Biochemist: How does the starting design, a 72-residue minibinder, sit on its target, the co-chaperone DjlA N-terminal domain-containing protein from a Cellvibrionales bacterium?

The target sequence is: MFDKLAQLFSATKTPTETDEKKLSQLAATALLIELCRADNNVDEVEIAEVISIAQSTFGLSEQEAQVLLKEAEQKNNEATSLFEFTEIINSQFDKAAKYQLIKNIWQVAYADKKIDQHEDHLIRKVADLIYVGHGDFIRAKHEILAEQE

The starting binder is: SSIAKKFIKIIEAVAAILAPILLRKMRRKGKSRKDRRKMIKAFFKIMSGYADILIKKVRKEEKKKEKKKKSN

The two are predicted to dock like this:
Amino acid sequence: MFDKLAQLFSATKTPTETDEKKLSQLAATALLIELCRADNNVDEVEIAEVISIAQSTFGLSEQEAQVLLKEAEQKNNEATSLFEFTEIINSQFDKAAKYQLIKNIWQVAYADKKIDQHEDHLIRKVADLIYVGHGDFIRAKHEILAEQE
Amino acid sequence: SSIAKKFIKIIEAVAAILAPILLRKMRRKGKSRKDRRKMIKAFFKIMSGYADILIKKVRKEEKKKEKKKKSN
């Protein structure tokens, strides 16, 4: 699916650093939109808000926003398992990068200053799949909570 | 390019790992506009950081390729 976005931009011109950054930002946004559409509790108003925040955060042009709108309209019939994504992380990330990834998950989770046991369990499951040990999982959590005084 | 495709797949994987916690929080009581915006913004700021890191890696690998080309 994200290969479609990459092909759209790469096939028409020689990639520059700015083009690759923009494509990465669009890919992340498009994935979030697809996951929002799969969720029965996320509606069109919320998807529009996701796109709006992406536009302001990344400085998207109208053409780039149009790509996201097209992605938002498409139904994704291709299934990609969590296992496939964790395989990419395991092959490409070293121990330090995996630790930072777990910290980043905690940062998203704690953005509203609230954590419940189900959220903790979800992050622990991800940590297990990418081989982040219990000690590092706990340390990453506490570092983020300490930063949020 | 194949280097760029590799890094896009890494971005996809990071996003796929971060998004489930965001979606869970949006479903609970997270219909609050303020809390939803905070979480979405945090997600995008983190993804922008990964994009920056990976682009630097792409540029290093392209410089290495250019050096090899010129030494031939």
């Amino acid at each position: 699916m994200f290969d479609k976005l990459a092909q759209l931009f790469s096939a028409t011109k020689t990639p520059t650093e700015t083009d690759e950054k923009k494509l990465s930002q669009l890919a992340a946004t498009a994935l979030l939109i697809e996951l929002c559409r799969a969720d029965n509790n996320v509606d069109e108003v919320e998807i529009a808000e996701v796109i709006s925040i992406a536009q302001s955060t990344f400085g998207l042009s109208e053409q780039e926003a149009q790509v996201l709108l097209k992605e938002a309209e498409q139904k994704n019939n291709e299934a990609t398992s969590l296992f496939e994504f964790t395989e990419i992380i395991n092959s490409q990330f070293d121990k330090a990068a995996k630790y930072q990834l777990i910290k980043n998950i905690w940062q998203v989770a704690y953005a509203d200053k609230k954590i419940d046991q189900h959220e903790d369990h979800l992050i622990r499951k991800v940590a297990d799949l990418i081989y982040v040990g219990h000690g590092d999982f706990i340390r990453a959590k506490h570092e983020i909570l300490a930063e949020q005084e | 390019s194949s280097i760029a495709k590799k890094f896009i797949k890494i971005i996809e994987a990071v996003a796929a790992i971060l998004a489930p916690i965001l979606l869970r929080k949006m479903r609970r009581k997270g219909k609050s506009r303020k809390d939803r915006r905070k979480m979405i913004k945090a997600f995008f700021k983190i993804m922008s950081g990964y994009a920056d890191i990976l682009i630097k890696k792409v540029r290093k690998e392209e410089k290495k390729k250019e050096k090899k080309k010129k030494s031939n």

Structural biologist: It lays two helices, joined by a loop, against a mostly helical surface, with hydrophobic contacts along both and salt bridges around the edges. All structures and outcomes here come from computation, not from experiment. Each variant is built on the best design so far, the reference, and compared with it.

Biochemist: What happens with I21M and K25E in the binder?

Structural biologist: The pair is predicted to be severely damaging. Ile21 nestles among target Ile105, Val108, Leu122 and Ile123, while binder Lys25 forms salt bridges with target Asp112 and Glu119. The variant cannot be placed reliably, so its contacts are unknown. Glutamate would plausibly be repelled by those acids, though the methionine may contribute.

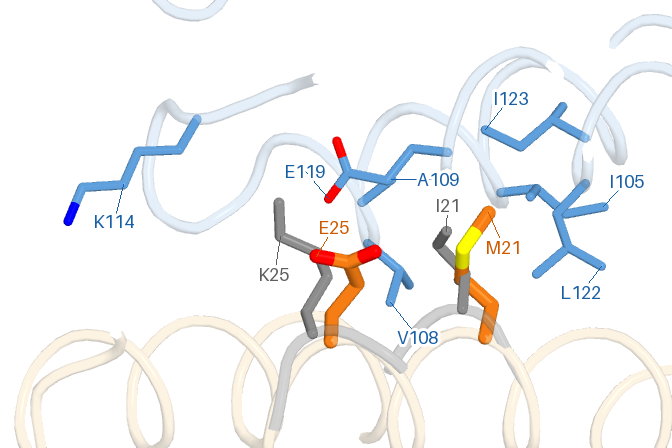
I21M and K25E near target Ile105, Val108, Lys114 and Glu119, with old side chains gray, new ones orange and target residues blue. These views use one predicted model apiece and draw its polar contacts as dashes; the text follows the consensus of the predictions, so the two can differ.

Biochemist: And I17P with K38L?

Structural biologist: That is predicted to be damaging. Ile17 touches target Thr86, Ile89, Leu101 and Ile105; proline keeps only Ile105 of these, adding Phe85 and Val126. Binder Leu38 settles against target Ala111, which lysine only grazes. Proline lacks a backbone amide hydrogen, so it may unsettle the first helix.

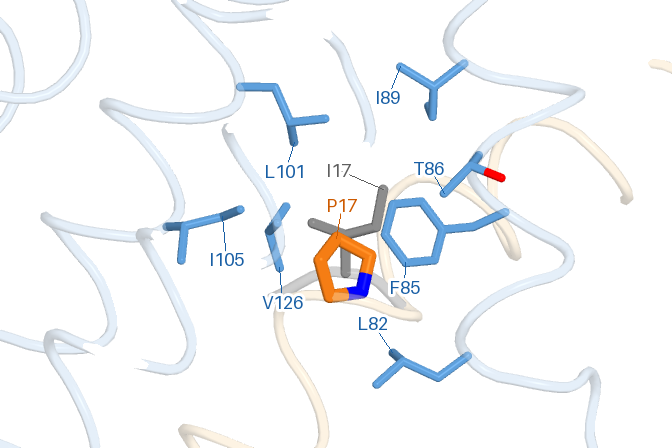
I17P beside target Phe85, Thr86, Ile89, Leu101, Ile105 and Val126.

Biochemist: What about K25M and K31Q?

Structural biologist: They are predicted to be damaging. Methionine still lies against target Ala109 and Glu119, but loses lysine's salt bridges and its hydrogen bonds to the backbone of target Ala109 and Lys114. Binder position 31 makes little contact either way, so I suspect the missing charged tip at 25.

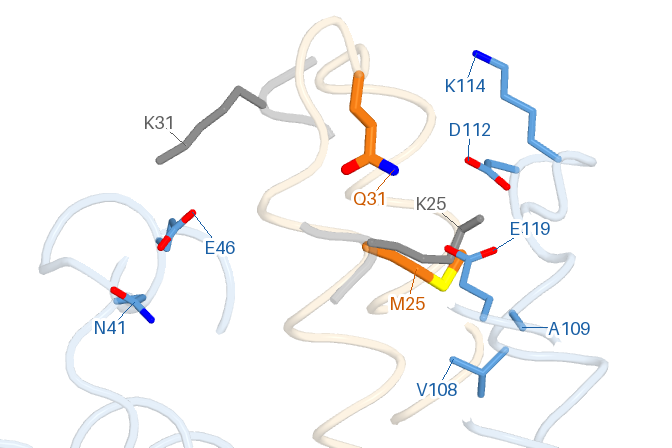
K25M and K31Q with target Val108, Ala109, Asp112, Lys114 and Glu119.

Biochemist: How do I8E and F44M fare?

Structural biologist: They are predicted to be tolerated, with no real change, so the reference stays. Binder position 8 moves from target Ser24 to Phe2. On the second helix, Met44 loses target Thr29 but keeps Leu32, Val50, Ala54 and Phe58, though it also lets go of Ile53. A flexible hydrophobic chain can apparently stand in for the ring.

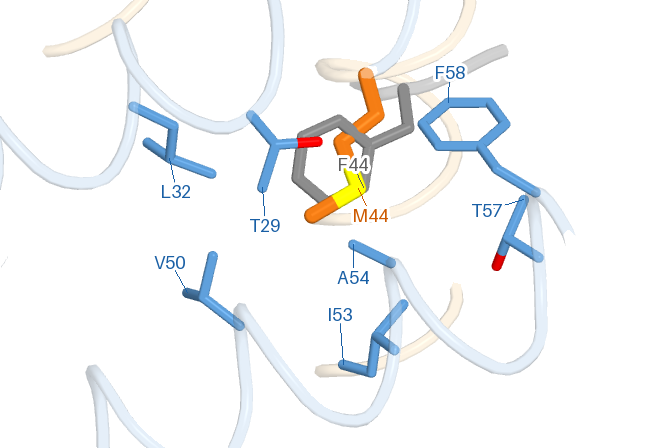
F44M among target Thr29, Leu32, Val50, Ile53, Ala54 and Phe58.

Biochemist: And I10F with E62K?

Structural biologist: This variant is predicted to be strongly damaging. Phe10 meets target Gln92 and Phe93 just as isoleucine does, and E62K removes a like-charge approach to target Glu20. The contacts do not explain the loss.

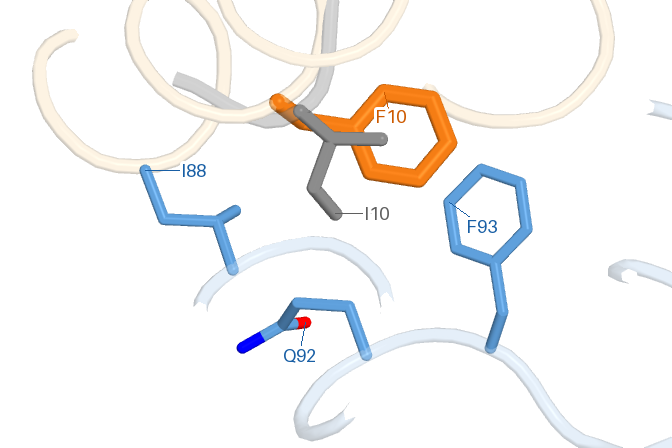
I10F next to target Ile88, Gln92 and Phe93.

Biochemist: What do V14F and A16I do?

Structural biologist: Together they are predicted to be very damaging. Binder position 14 trades target Phe93 for Leu101, and position 16 adds target Leu35 to its contact with Phe85. Meanwhile binder Ile17 loses target Leu101 and Ile105. The added bulk may disturb how this helix seats.

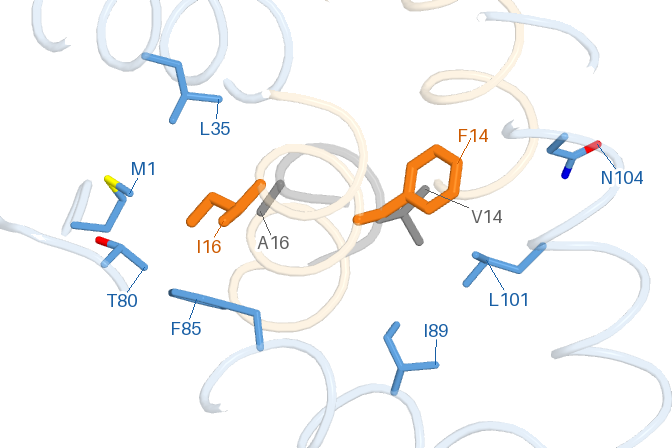
V14F and A16I with target Leu35, Phe85, Ile89 and Leu101.

Biochemist: And E12R plus A15L?

Structural biologist: A damaging effect is predicted. Arg12 gains a salt bridge to target Glu34 but gives up glutamate's hydrogen bond to the backbone of target Phe2. Binder Leu15 reaches target Leu31, Leu32 and Leu35 instead of Ala28. Nearby, binder Val14 parts from target Phe93, so the new contacts may come at the expense of the existing fit.

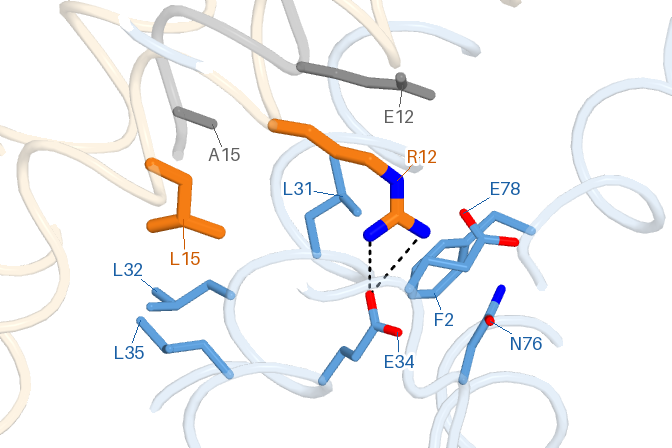
E12R and A15L near target Phe2, Leu31, Leu32, Glu34 and Leu35.

Biochemist: What about I17L and L23V?

Structural biologist: They are predicted to be advantageous, and both carry forward in the new reference. Leu17 keeps target Ile89 and exchanges Thr86, Leu101 and Ile105 for Val126. Binder Val23 retains target Leu35 and Cys36 and adds Asp39, while binder Met26 gains target Cys36 and Glu46. Both mutations alter shape while staying hydrophobic, which may improve the fit, but neither can be credited alone.

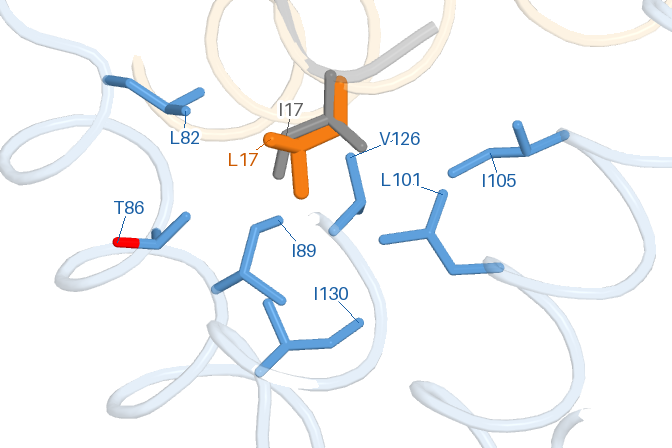
I17L among target Thr86, Ile89, Leu101, Ile105 and Val126.

Biochemist: How do M39I and I46E compare with that?

Structural biologist: They are predicted to be damaging. Ile39 keeps target Ala111 and Asp112 and adds Val108. Binder Glu46 stays on target Asn104 but swaps Gln107 for Val108. The whole binder shifts, and its Ile8 and Ile11 leave target Ser24. Putting a carboxylate against a hydrophobic side chain may be part of the cost.

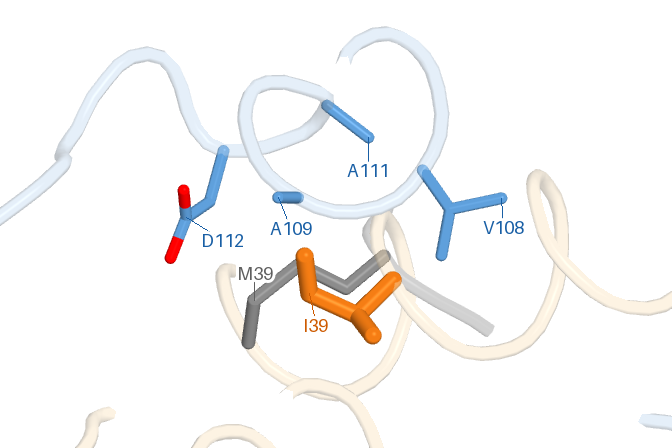
M39I beside target Val108, Ala109, Ala111 and Asp112.

Biochemist: And P20G with F44Y?

Structural biologist: This pair is predicted to be tolerated, about level with the reference, and is not kept. Gly20 largely loses proline's contact with target Leu35. Binder Tyr44 preserves the ring's packing, adds target Thr57 and hydrogen-bonds to the backbone of target Val50. The site seems to have room for a hydroxyl.

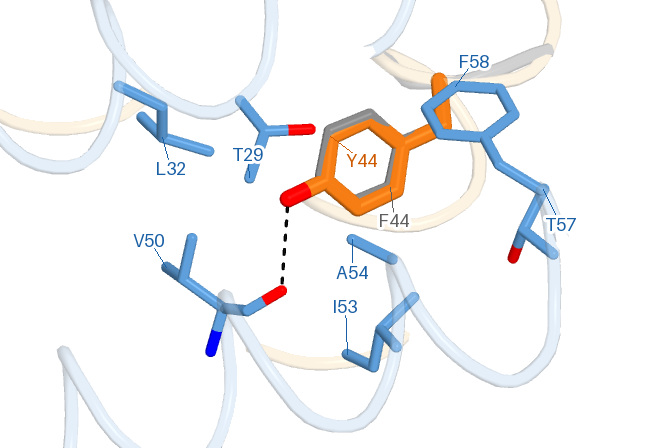
F44Y with target Leu32, Val50, Ile53, Thr57 and Phe58.

Biochemist: What about R27L and F44L?

Structural biologist: Those are predicted to be damaging. Leu27 still touches target Asn41 but cannot replace arginine's salt bridge to target Asp39. Binder Leu44 holds target Thr29, Leu32, Ala54 and Phe58 and loses Ile53. Methionine also loses that contact in a tolerated variant, so the salt bridge is a reasonable suspect, although leucine's shape could matter too.

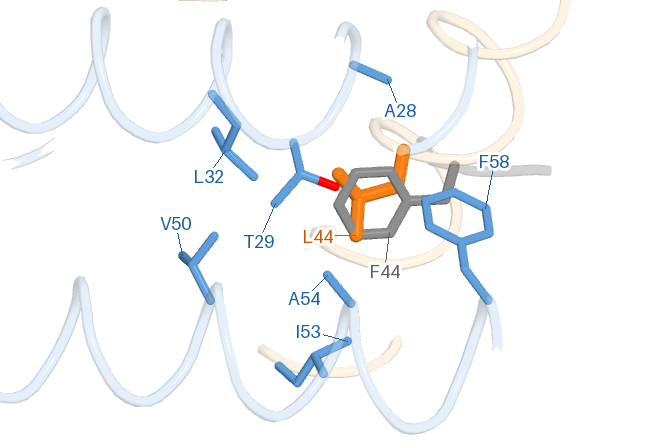
F44L among target Thr29, Leu32, Ile53, Ala54 and Phe58.

Biochemist: And R28G with A51S?

Structural biologist: They are predicted to be tolerated but neutral, leaving the reference unchanged. Glycine removes the salt bridge that binder Arg28 now makes with target Glu119. Binder Ser51 hydrogen-bonds to target Ser24, which alanine only brushes. The effects may cancel, or both may be small.

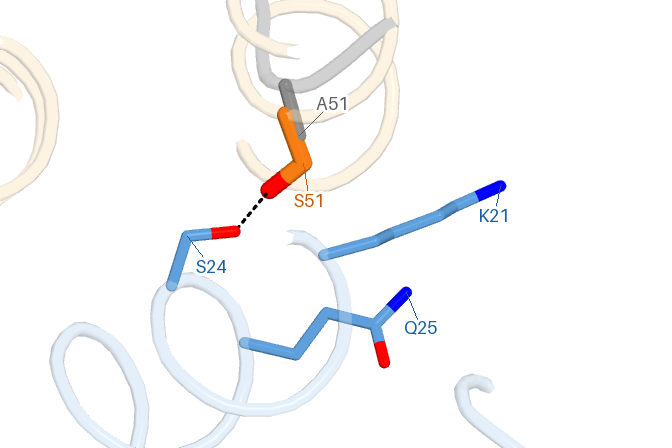
A51S near target Lys21, Ser24 and Gln25.

Biochemist: What happens with F44W and D52S?

Structural biologist: The combination is predicted to be damaging. Trp44 loses target Ile53 and Ala54 and picks up Ala28, suggesting that the larger ring sits differently. Serine at binder position 52 abandons aspartate's salt bridge with target Lys21. Either could be responsible.

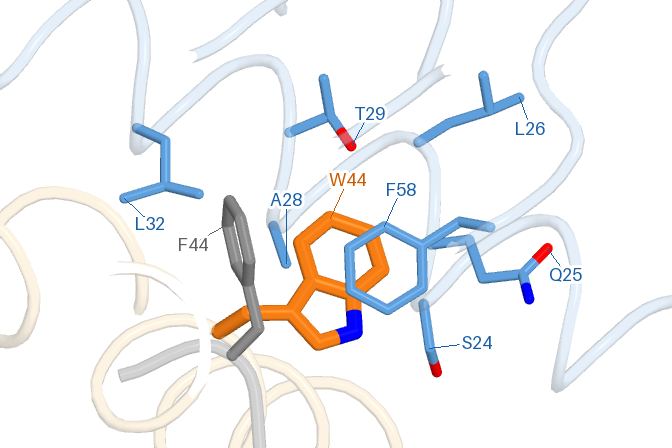
F44W beside target Ala28, Thr29, Leu32 and Phe58.

Biochemist: And K25I with Y50F?

Structural biologist: That is predicted to be highly damaging. Ile25 rests on target Ala109 and Glu119 without lysine's salt bridges or backbone hydrogen bonds. Binder Phe50 keeps target Phe93 and Asn104 and adds Leu101, but loses tyrosine's hydrogen bond to Asn104. Hydrophobic contact seems a poor substitute for these polar links.

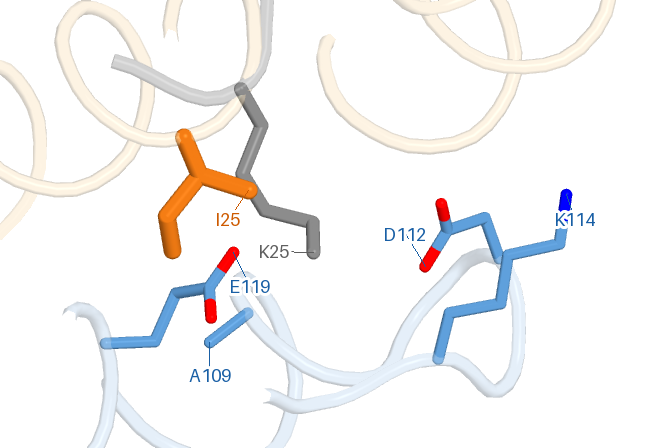
K25I with target Ala109, Asp112, Lys114 and Glu119.

Biochemist: How about M26N and R59H?

Structural biologist: These too are predicted to be damaging. Met26 spans target Cys36, Glu46 and Val50, whereas the shorter, polar asparagine hardly reaches Glu46. Binder His59 touches target Glu17 and Glu20, with a hydrogen bond replacing arginine's salt bridge to Glu20. Lost packing and lost charge pairing may both count.

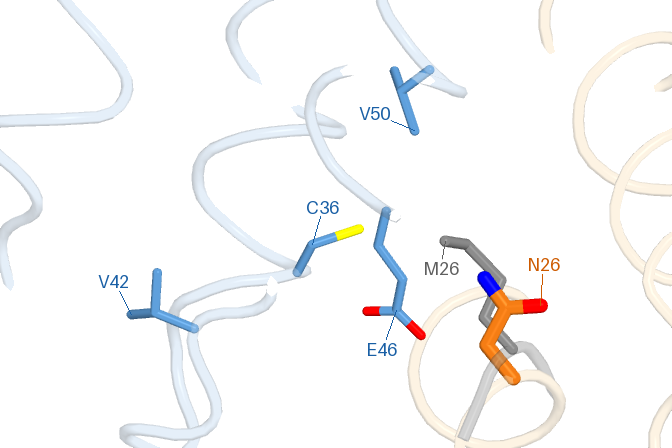
M26N near target Cys36, Val42, Glu46 and Val50.

Biochemist: What do I21V and Y50W give?

Structural biologist: They are predicted to be tolerated without net gain, so the reference stands. Val21 keeps target Val108, Ala109 and Glu119, trading Leu122 for Ile105. Binder Trp50 retains target Phe93 and the hydrogen bond to Asn104, and extends to Ala97, Gln100 and Leu101. Contacts lost at binder positions 23, 26 and 27 may offset that broader coverage.

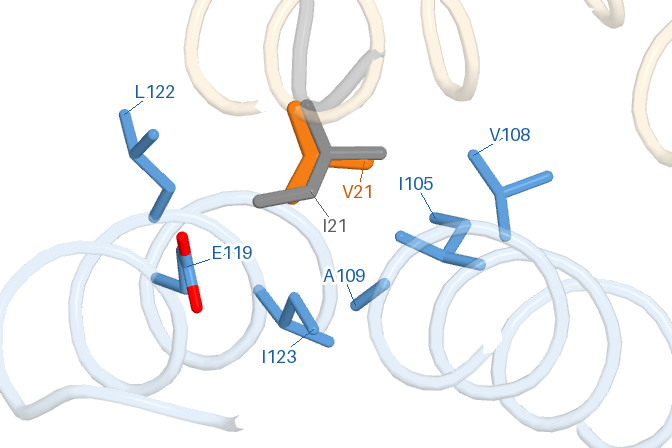
I21V among target Ile105, Val108, Ala109, Glu119 and Leu122.

Biochemist: And K31L with Y50W?

Structural biologist: This variant is predicted to be advantageous and becomes the reference. Trp50 again adds target Ala97, Gln100 and Leu101 while hydrogen-bonding to Asn104, as an indole offers both a broad face and a donor. Binder Leu31 leans on target Asp112, giving up lysine's salt bridge there but also its closeness to the positive target Lys114. Since tryptophan brings no net gain alongside I21V, its partner mutation appears to matter.

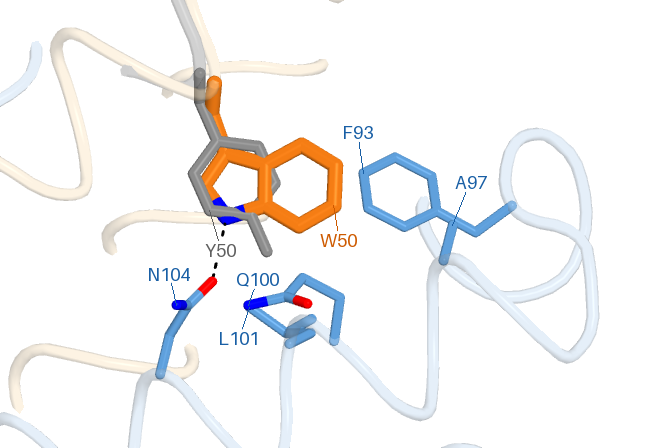
Y50W with target Phe93, Ala97, Gln100, Leu101 and Asn104.

Biochemist: Which design is best overall?

Structural biologist: That one, carrying I17L, L23V, K31L and Y50W. It is predicted to improve on the start, with a confidently modelled interface.

Its sequence is: SSIAKKFIKIIEAVAALLAPILVRKMRRKGLSRKDRRKMIKAFFKIMSGWADILIKKVRKEEKKKEKKKKSN

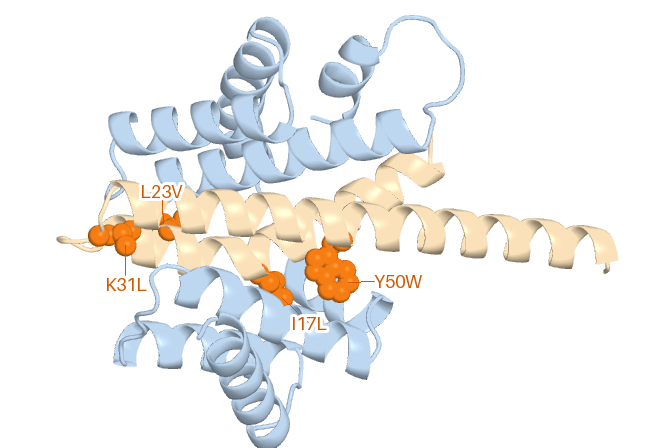
The whole final complex, with the target pale blue, the binder pale orange and the I17L, L23V, K31L and Y50W side chains as orange spheres.

Biochemist: So what does this target want from a binder?

Structural biologist: The mutations come in pairs, so single-position preferences are inferences. On the binder's first helix, the predictions favor aliphatic side chains: leucine at 17 against target Ile89 and Val126, isoleucine or valine at 21 against target Val108, valine at 23 and methionine at 26. On the second, they favor phenylalanine at 44 near target Leu32 and Phe58, with tyrosine or methionine tolerated, and at 50 an aromatic that can hydrogen-bond to target Asn104. Tryptophan there does best when paired with leucine at binder position 31.

Around that core, they favor keeping binder Lys25 for target Asp112, Glu119 and the nearby backbone, since every variant replacing it fares worse. Binder Arg27, Asp52 and Arg59 also seem worth keeping opposite target Asp39, Lys21 and Glu20, respectively. They argue against proline at binder position 17, an acid at 46, and extra bulk at 10 and 14 through 16, even where a larger side chain finds new contacts.